# Design review: a nanobody against pantoate–beta-alanine ligase

The target is pantoate–beta-alanine ligase (AMP-forming) from unclassified Acidobacteriota, possibly a single domain of it: MVCPPVREADGLALSSRNVYLNAEERKAAIVLYRALEATRSELAAGVRDALQLQAVLQRTLGAERRARVDYAEVVDAESFEPVMRVSKPCYVLLAVFIGKTRLIDNLYIEPQSPGSEDLVFHF

The starting binder is a 121-residue nanobody: QVQLVESGGGLVQAGGSLRLSCAASGFTSSNYDTAWYRQAPGKEREWVAAINSNGDLIRYADSVKGRFTISRDNAKNTVYLQMNSLKPEDTAVYYCNVDKDVGPYSEKEYWGQGTQVTVSA

Modelled complex:
Amino acid sequence: MVCPPVREADGLALSSRNVYLNAEERKAAIVLYRALEATRSELAAGVRDALQLQAVLQRTLGAERRARVDYAEVVDAESFEPVMRVSKPCYVLLAVFIGKTRLIDNLYIEPQSPGSEDLVFHF
Amino acid sequence: QVQLVESGGGLVQAGGSLRLSCAASGFTSSNYDTAWYRQAPGKEREWVAAINSNGDLIRYADSVKGRFTISRDNAKNTVYLQMNSLKPEDTAVYYCNVDKDVGPYSEKEYWGQGTQVTVSA
Repeated sequence: MVCPPVREADGLALSSRNVYLNAEERKAAIVLYRALEATRSELAAGVRDALQLQAVLQRTLGAERRARVDYAEVVDAESFEPVMRVSKPCYVLLAVFIGKTRLIDNLYIEPQSPGSEDLVFHF
Repeated sequence: QVQLVESGGGLVQAGGSLRLSCAASGFTSSNYDTAWYRQAPGKEREWVAAINSNGDLIRYADSVKGRFTISRDNAKNTVYLQMNSLKPEDTAVYYCNVDKDVGPYSEKEYWGQGTQVTVSA
């Protein structure tokens, strides 16, 4: 059961866990949203290879010293199994520790119509 | 099914103390984060205090620091809010909120029904 999150103005997913973040951690937590944006940008540019998308996720998340990745995957929306290529509905799923706080986020991706190469993104 | 039951509210004079309890049932483990919120009449619900599952991360709203203490007893699946030096401004319905990982990429939020705290001048 993965729903698009409600977001603060800077993109941070709204969560009861956000209260644990101090000021520095609150700034760092935006990296989850940035990783999703970076992945969407690659998909919009035509990238479909999951290894390339995972590299973007890891590079973006790794640029934030306060972030430790627990889970970052591109998965099929029905099976939740990692995909090799984005072609059917899928999620980008994140779980990242910011300090001691585990935050989650997601991006839902689906073809504009069945079989279409055009994608719709749901933050 | 998961249930959260707040208790310990009541009427107290300013300067007094109350201890609220949030008893959780239906969880298979104590691996969940707990927070207290409150809502006064005509106001938005505001966060008060939070404690993570391990008990090693505790946060307080500025308005209650030094007066309120959050703690947990995992053997009883219960989180407490000790409220000292109570002020009329602390009058509100107090709600327990639990956030629990339900998978590697998902979490679920639970709320209690609330307990009334009234602080008279």

The site has a helical stretch carrying target Ser16, Arg17, Val19 and Tyr20, a basic segment around Lys100 and Arg102, and a hydrophobic patch of Tyr71, Phe80 and Leu93 beside Glu73. Numbering is sequential along each chain and follows no antibody scheme. All structures and outcomes are computed, and none has been measured.

## 1. P104R

The P104R mutant, in CDR3, is predicted to bind the target better. Proline offers only a backbone hydrogen bond to target Arg102. Arginine bonds through its backbone to target Tyr71, lies against that residue and forms a salt bridge with Glu73. Pairing with this acid plausibly explains the gain, and the mutant becomes the baseline.

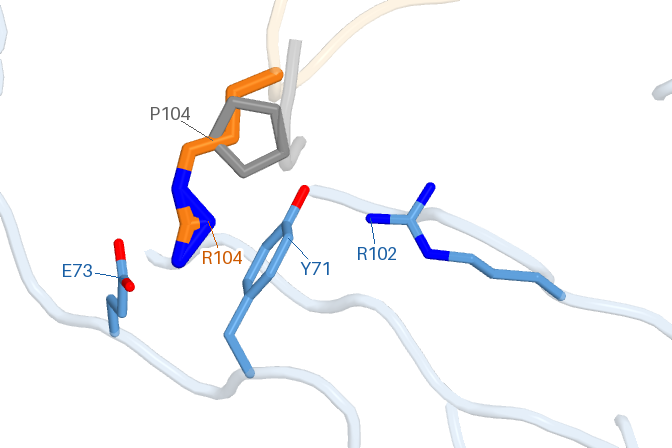
P104R beside target Tyr71, Glu73 and Arg102, with the old side chain gray, the new one orange and target residues blue. Throughout, dashed lines are the polar contacts of just the one model drawn; the text goes by what most predictions agree on, which may be fewer bonds.

## 2. N52Y

Predicted binding deteriorates after N52Y in CDR2. Tyrosine keeps contact with target Tyr20 and reaches Lys100 and Thr101, but binder positions 51 and 52 lose their backbone hydrogen bonds to Tyr20. Binder Asp33 also loses its salt bridge to target Arg17. The larger ring may displace its neighbors, and the swap is dropped.

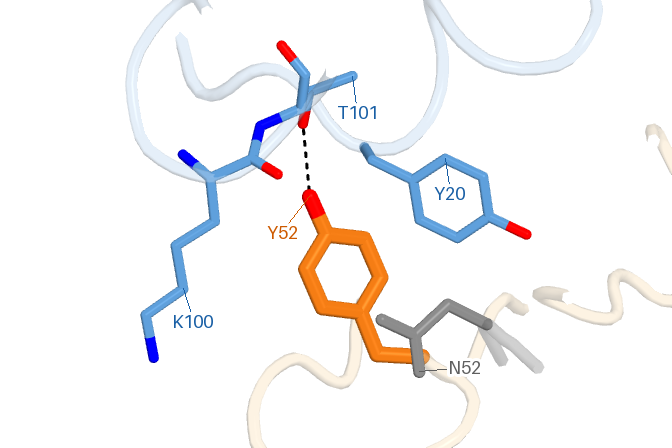
N52Y with target Tyr20, Lys100 and Thr101.

## 3. D99S

D99S, in CDR3, seems to leave predicted affinity intact. Serine keeps the hydrogen bond to target Ser16 and gives up the salt bridge to Arg17. That charge looks dispensable, though a regained bridge from binder Asp56 to target Lys100 may compensate. The baseline stays.

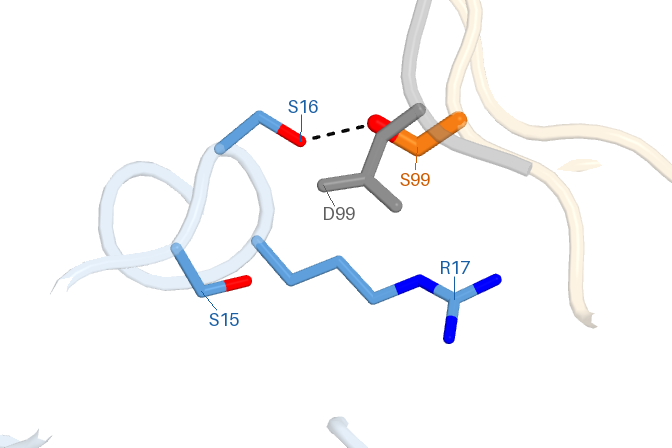
D99S with target Ser15, Ser16 and Arg17.

## 4. A50M

The A50M mutant is expected to bind about as well as the baseline. Either side chain at this CDR2 position rests against target Tyr20, but with methionine, binder Ile51 and Asn52 lose their backbone bonds to it while Asp56 engages target Lys100. These shifts may cancel, and alanine stays.

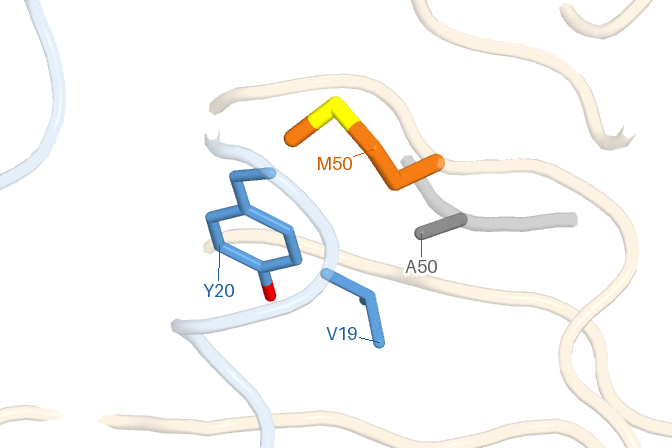
A50M with target Val19 and Tyr20.

## 5. L57E

Modelled binding weakens after L57E in CDR2. Leucine lies against target Tyr20, whereas glutamate leaves it for Lys100 without forming a salt bridge. Binder Ile51 and Asn52 lose their bonds to Tyr20, and Asp33 its bridge to target Arg17. The aromatic ring probably prefers a nonpolar neighbor, and leucine is retained.

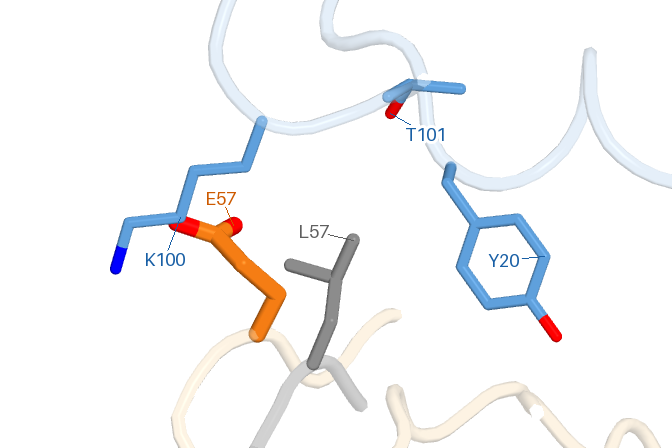
L57E with target Tyr20, Lys100 and Thr101.

## 6. T34I/R104T

T34I/R104T seems to diminish predicted affinity sharply. In the baseline, CDR1 Thr34 only grazes target Tyr20, while binder Arg104 holds target Tyr71 and Glu73. The mutant cannot be placed reliably on the target, so there are no new contacts to read. Losing arginine is a plausible cause, but neither swap is tested alone. Both are dropped.

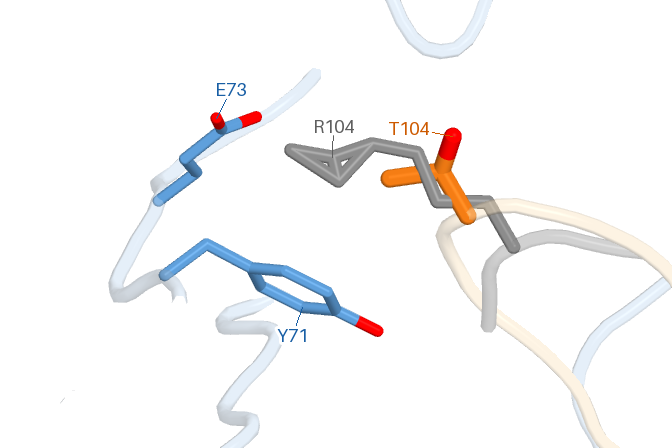
R104T with target Tyr71 and Glu73.

## 7. S106D

The S106D mutant is predicted to bind about equally well. This CDR3 serine only skims target Met1, Val2 and Ile104, and aspartate skims just the last. The position appears too peripheral for the charge to matter much, and the baseline stands.

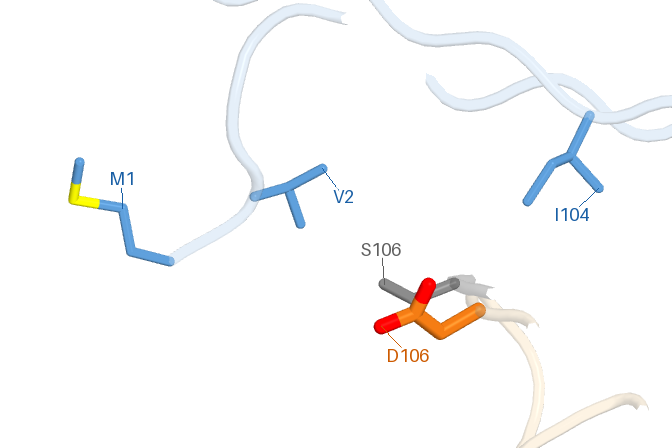
S106D with target Met1, Val2 and Ile104.

## 8. D99S/E107Q

Computed binding improves after D99S/E107Q in CDR3. Both acids give up salt bridges to target Arg17, and Ser99 still bonds to target Ser16. Gln107 loses glutamate's bond to target Ser15, but lies against Arg17 and Ile104 and hydrogen-bonds to the Arg102 backbone.

Since D99S alone is neutral, the gain likely comes from E107Q or from the pairing. An amide can donate a hydrogen bond to a backbone carbonyl, which a carboxylate cannot. Both swaps enter the baseline.

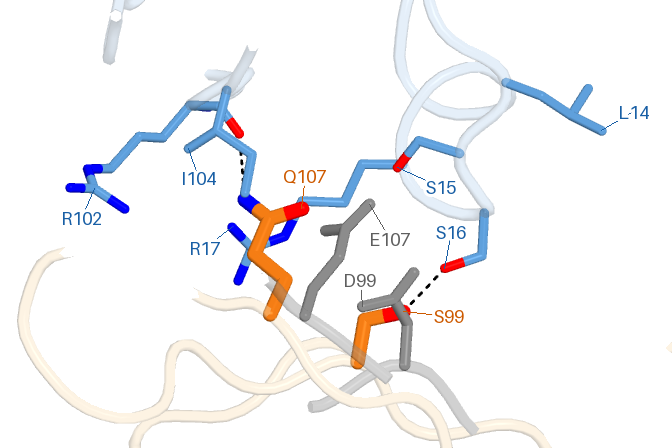
D99S/E107Q with target Ser15, Ser16, Arg17, Arg102 and Ile104.

## 9. R59I

R59I, in CDR2, appears to lower modelled affinity. Arginine hydrogen-bonds to the backbone of target Val19 and runs along Tyr20, Leu21 and Asn22. Isoleucine touches only Val19 and Tyr20, suggesting that reach and a polar tip both matter here. Arginine stays.

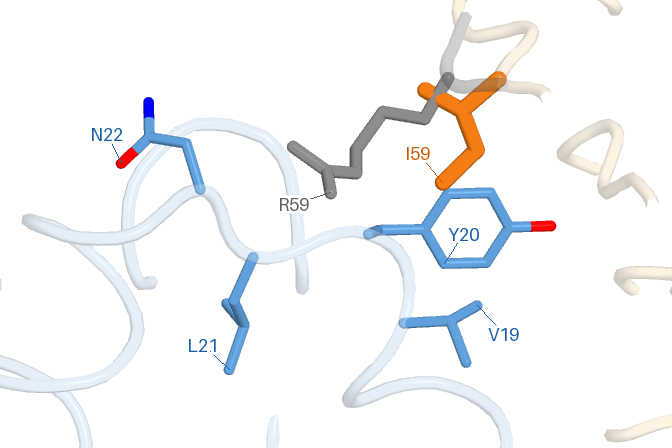
R59I with target Val19, Tyr20, Leu21 and Asn22.

## 10. E109D

The E109D mutant, in CDR3, is expected to bind much like the baseline. Glutamate rests against target Ser16, while the shorter aspartate hydrogen-bonds to it. No other contact changes, and the swap is not adopted in this background.

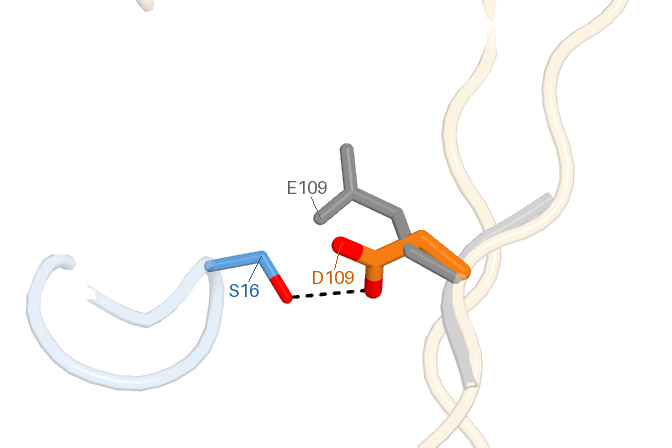
E109D with target Ser16.

## 11. D33Y

Predicted binding improves after D33Y in CDR1. Aspartate forms a salt bridge with target Arg17 and touches Tyr20. Tyrosine lies against both and hydrogen-bonds to the target Arg102 backbone, so its ring and hydroxyl plausibly outweigh the lost charge pair. Binder Ser99 also switches its bond from target Ser16 to Arg17, and binder Glu109 now bonds to Ser16. This mutant becomes the baseline.

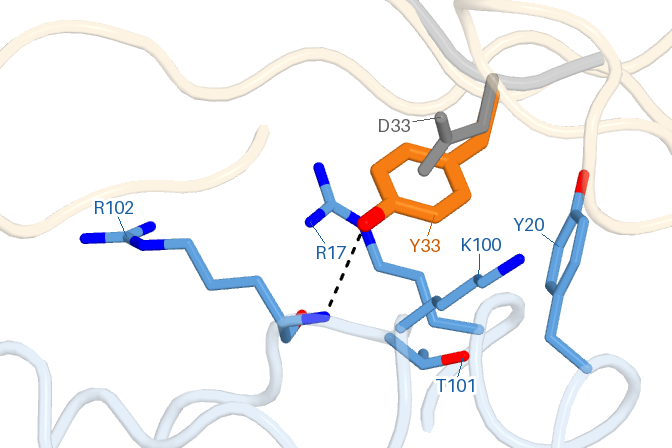
D33Y with target Arg17, Tyr20, Lys100, Thr101 and Arg102.

## 12. E109D

E109D, now made alongside binder Tyr33, seems to enhance predicted affinity. Glutamate bonds to both the side chain and backbone of target Ser16, and aspartate keeps only the side-chain bond, so the contacts do not explain the gain. The swap is neutral in mutant 10, which suggests that the rearrangement around Ser16 suits a shorter acid. It joins the baseline.

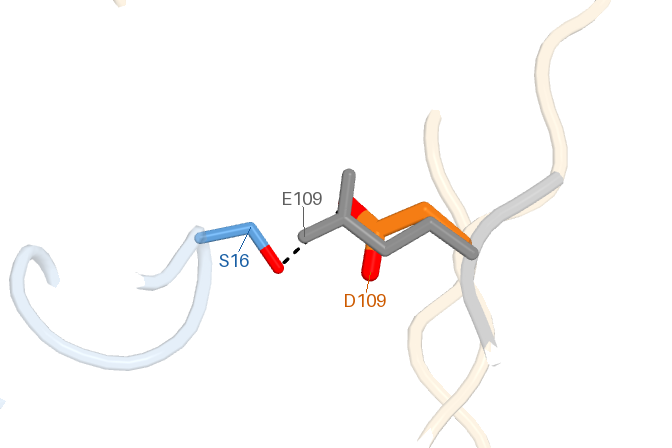
E109D beside target Ser16.

## 13. Y105I

The Y105I mutant, in CDR3, is predicted to bind far worse. Tyrosine sits against target Tyr71, Phe80 and Leu93 and hydrogen-bonds to Glu73. Isoleucine keeps Phe80 and Leu93 and adds target Val2, Tyr91 and Asn106, but loses Tyr71 and Glu73. Hydrophobic contact alone apparently cannot replace the ring and hydroxyl, and the baseline stays.

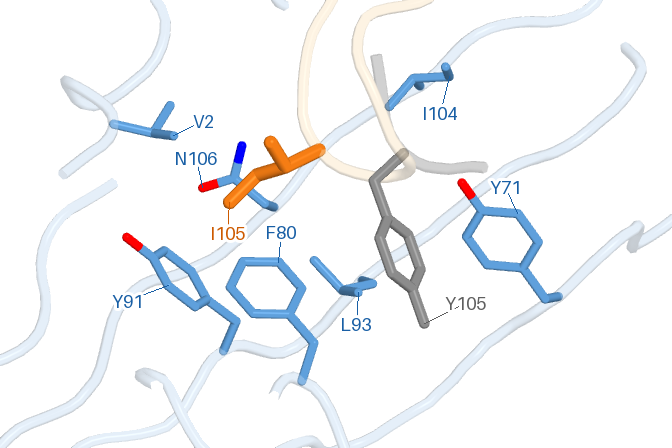
Y105I with target Val2, Tyr71, Phe80, Tyr91, Leu93 and Asn106.

## 14. Y105V

Modelled binding deteriorates steeply after Y105V. Valine reaches only target Val2 and Phe80, giving up Tyr71, Leu93 and the bond to Glu73. It is probably too small to span the patch, and tyrosine is kept.

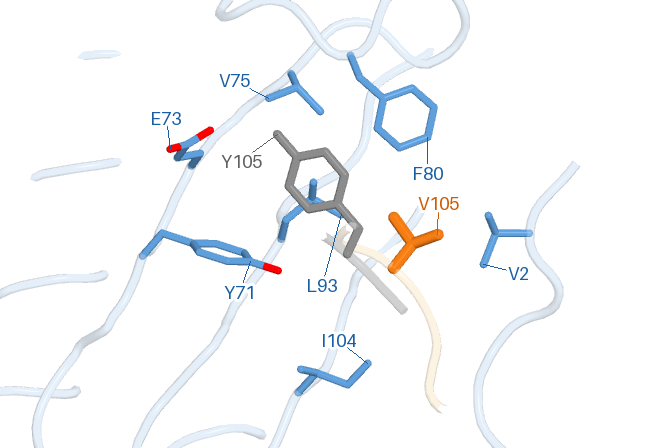
Y105V with target Val2, Tyr71, Glu73, Phe80 and Leu93.

## 15. Y105R

Y105R seems to diminish computed affinity greatly. Arginine contacts target Phe80, Leu93 and Asn106 and bonds to Tyr91, but it leaves Tyr71 and, despite its charge, does not pair with Glu73. Every replacement tried loses those two partners, which suggests that tyrosine's value lies in engaging them. The swap is dropped.

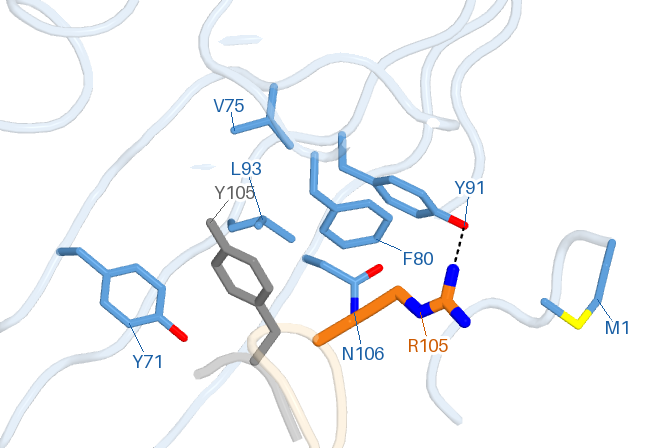
Y105R with target Tyr71, Phe80, Tyr91, Leu93 and Asn106.

## The final design and what the target favors

The best design is mutant 12, carrying D33Y/D99S/P104R/E107Q/E109D. It is predicted to bind far better than the start, with a confidently modelled interface.

Final sequence: QVQLVESGGGLVQAGGSLRLSCAASGFTSSNYYTAWYRQAPGKEREWVAAINSNGDLIRYADSVKGRFTISRDNAKNTVYLQMNSLKPEDTAVYYCNVSKDVGRYSQKDYWGQGTQVTVSA

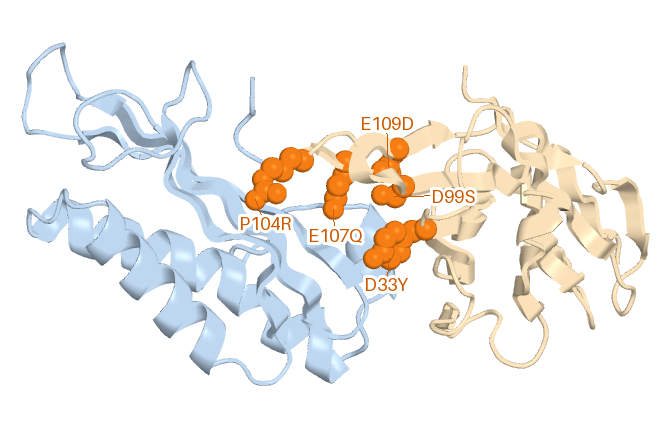
The final complex, with the target pale blue, the binder pale orange and side chains that differ from the start as orange spheres.

At the target's hydrophobic patch, the predictions favor binder Arg104 and Tyr105, each touching target Tyr71 and making a polar contact with Glu73. Around target Tyr20, they favor tyrosine at binder position 33, a compact residue at 52, nonpolar leucine at 57 and a long hydrogen-bond donor at 59.

Target Arg17 does not appear to need a cluster of acids. Binder Asp101 keeps its salt bridges to target Arg17 and Arg102, while neutral Tyr33, Ser99 and Gln107 supply packing and hydrogen bonds. With Tyr33 present, a short acid at binder position 109 is preferred opposite target Ser16.

The predictions disfavor a bulky ring at binder position 52, an acid at 57 and a short hydrophobe at 59. They weigh most heavily against the T34I/R104T pair and against trading Tyr105 for an aliphatic or basic side chain.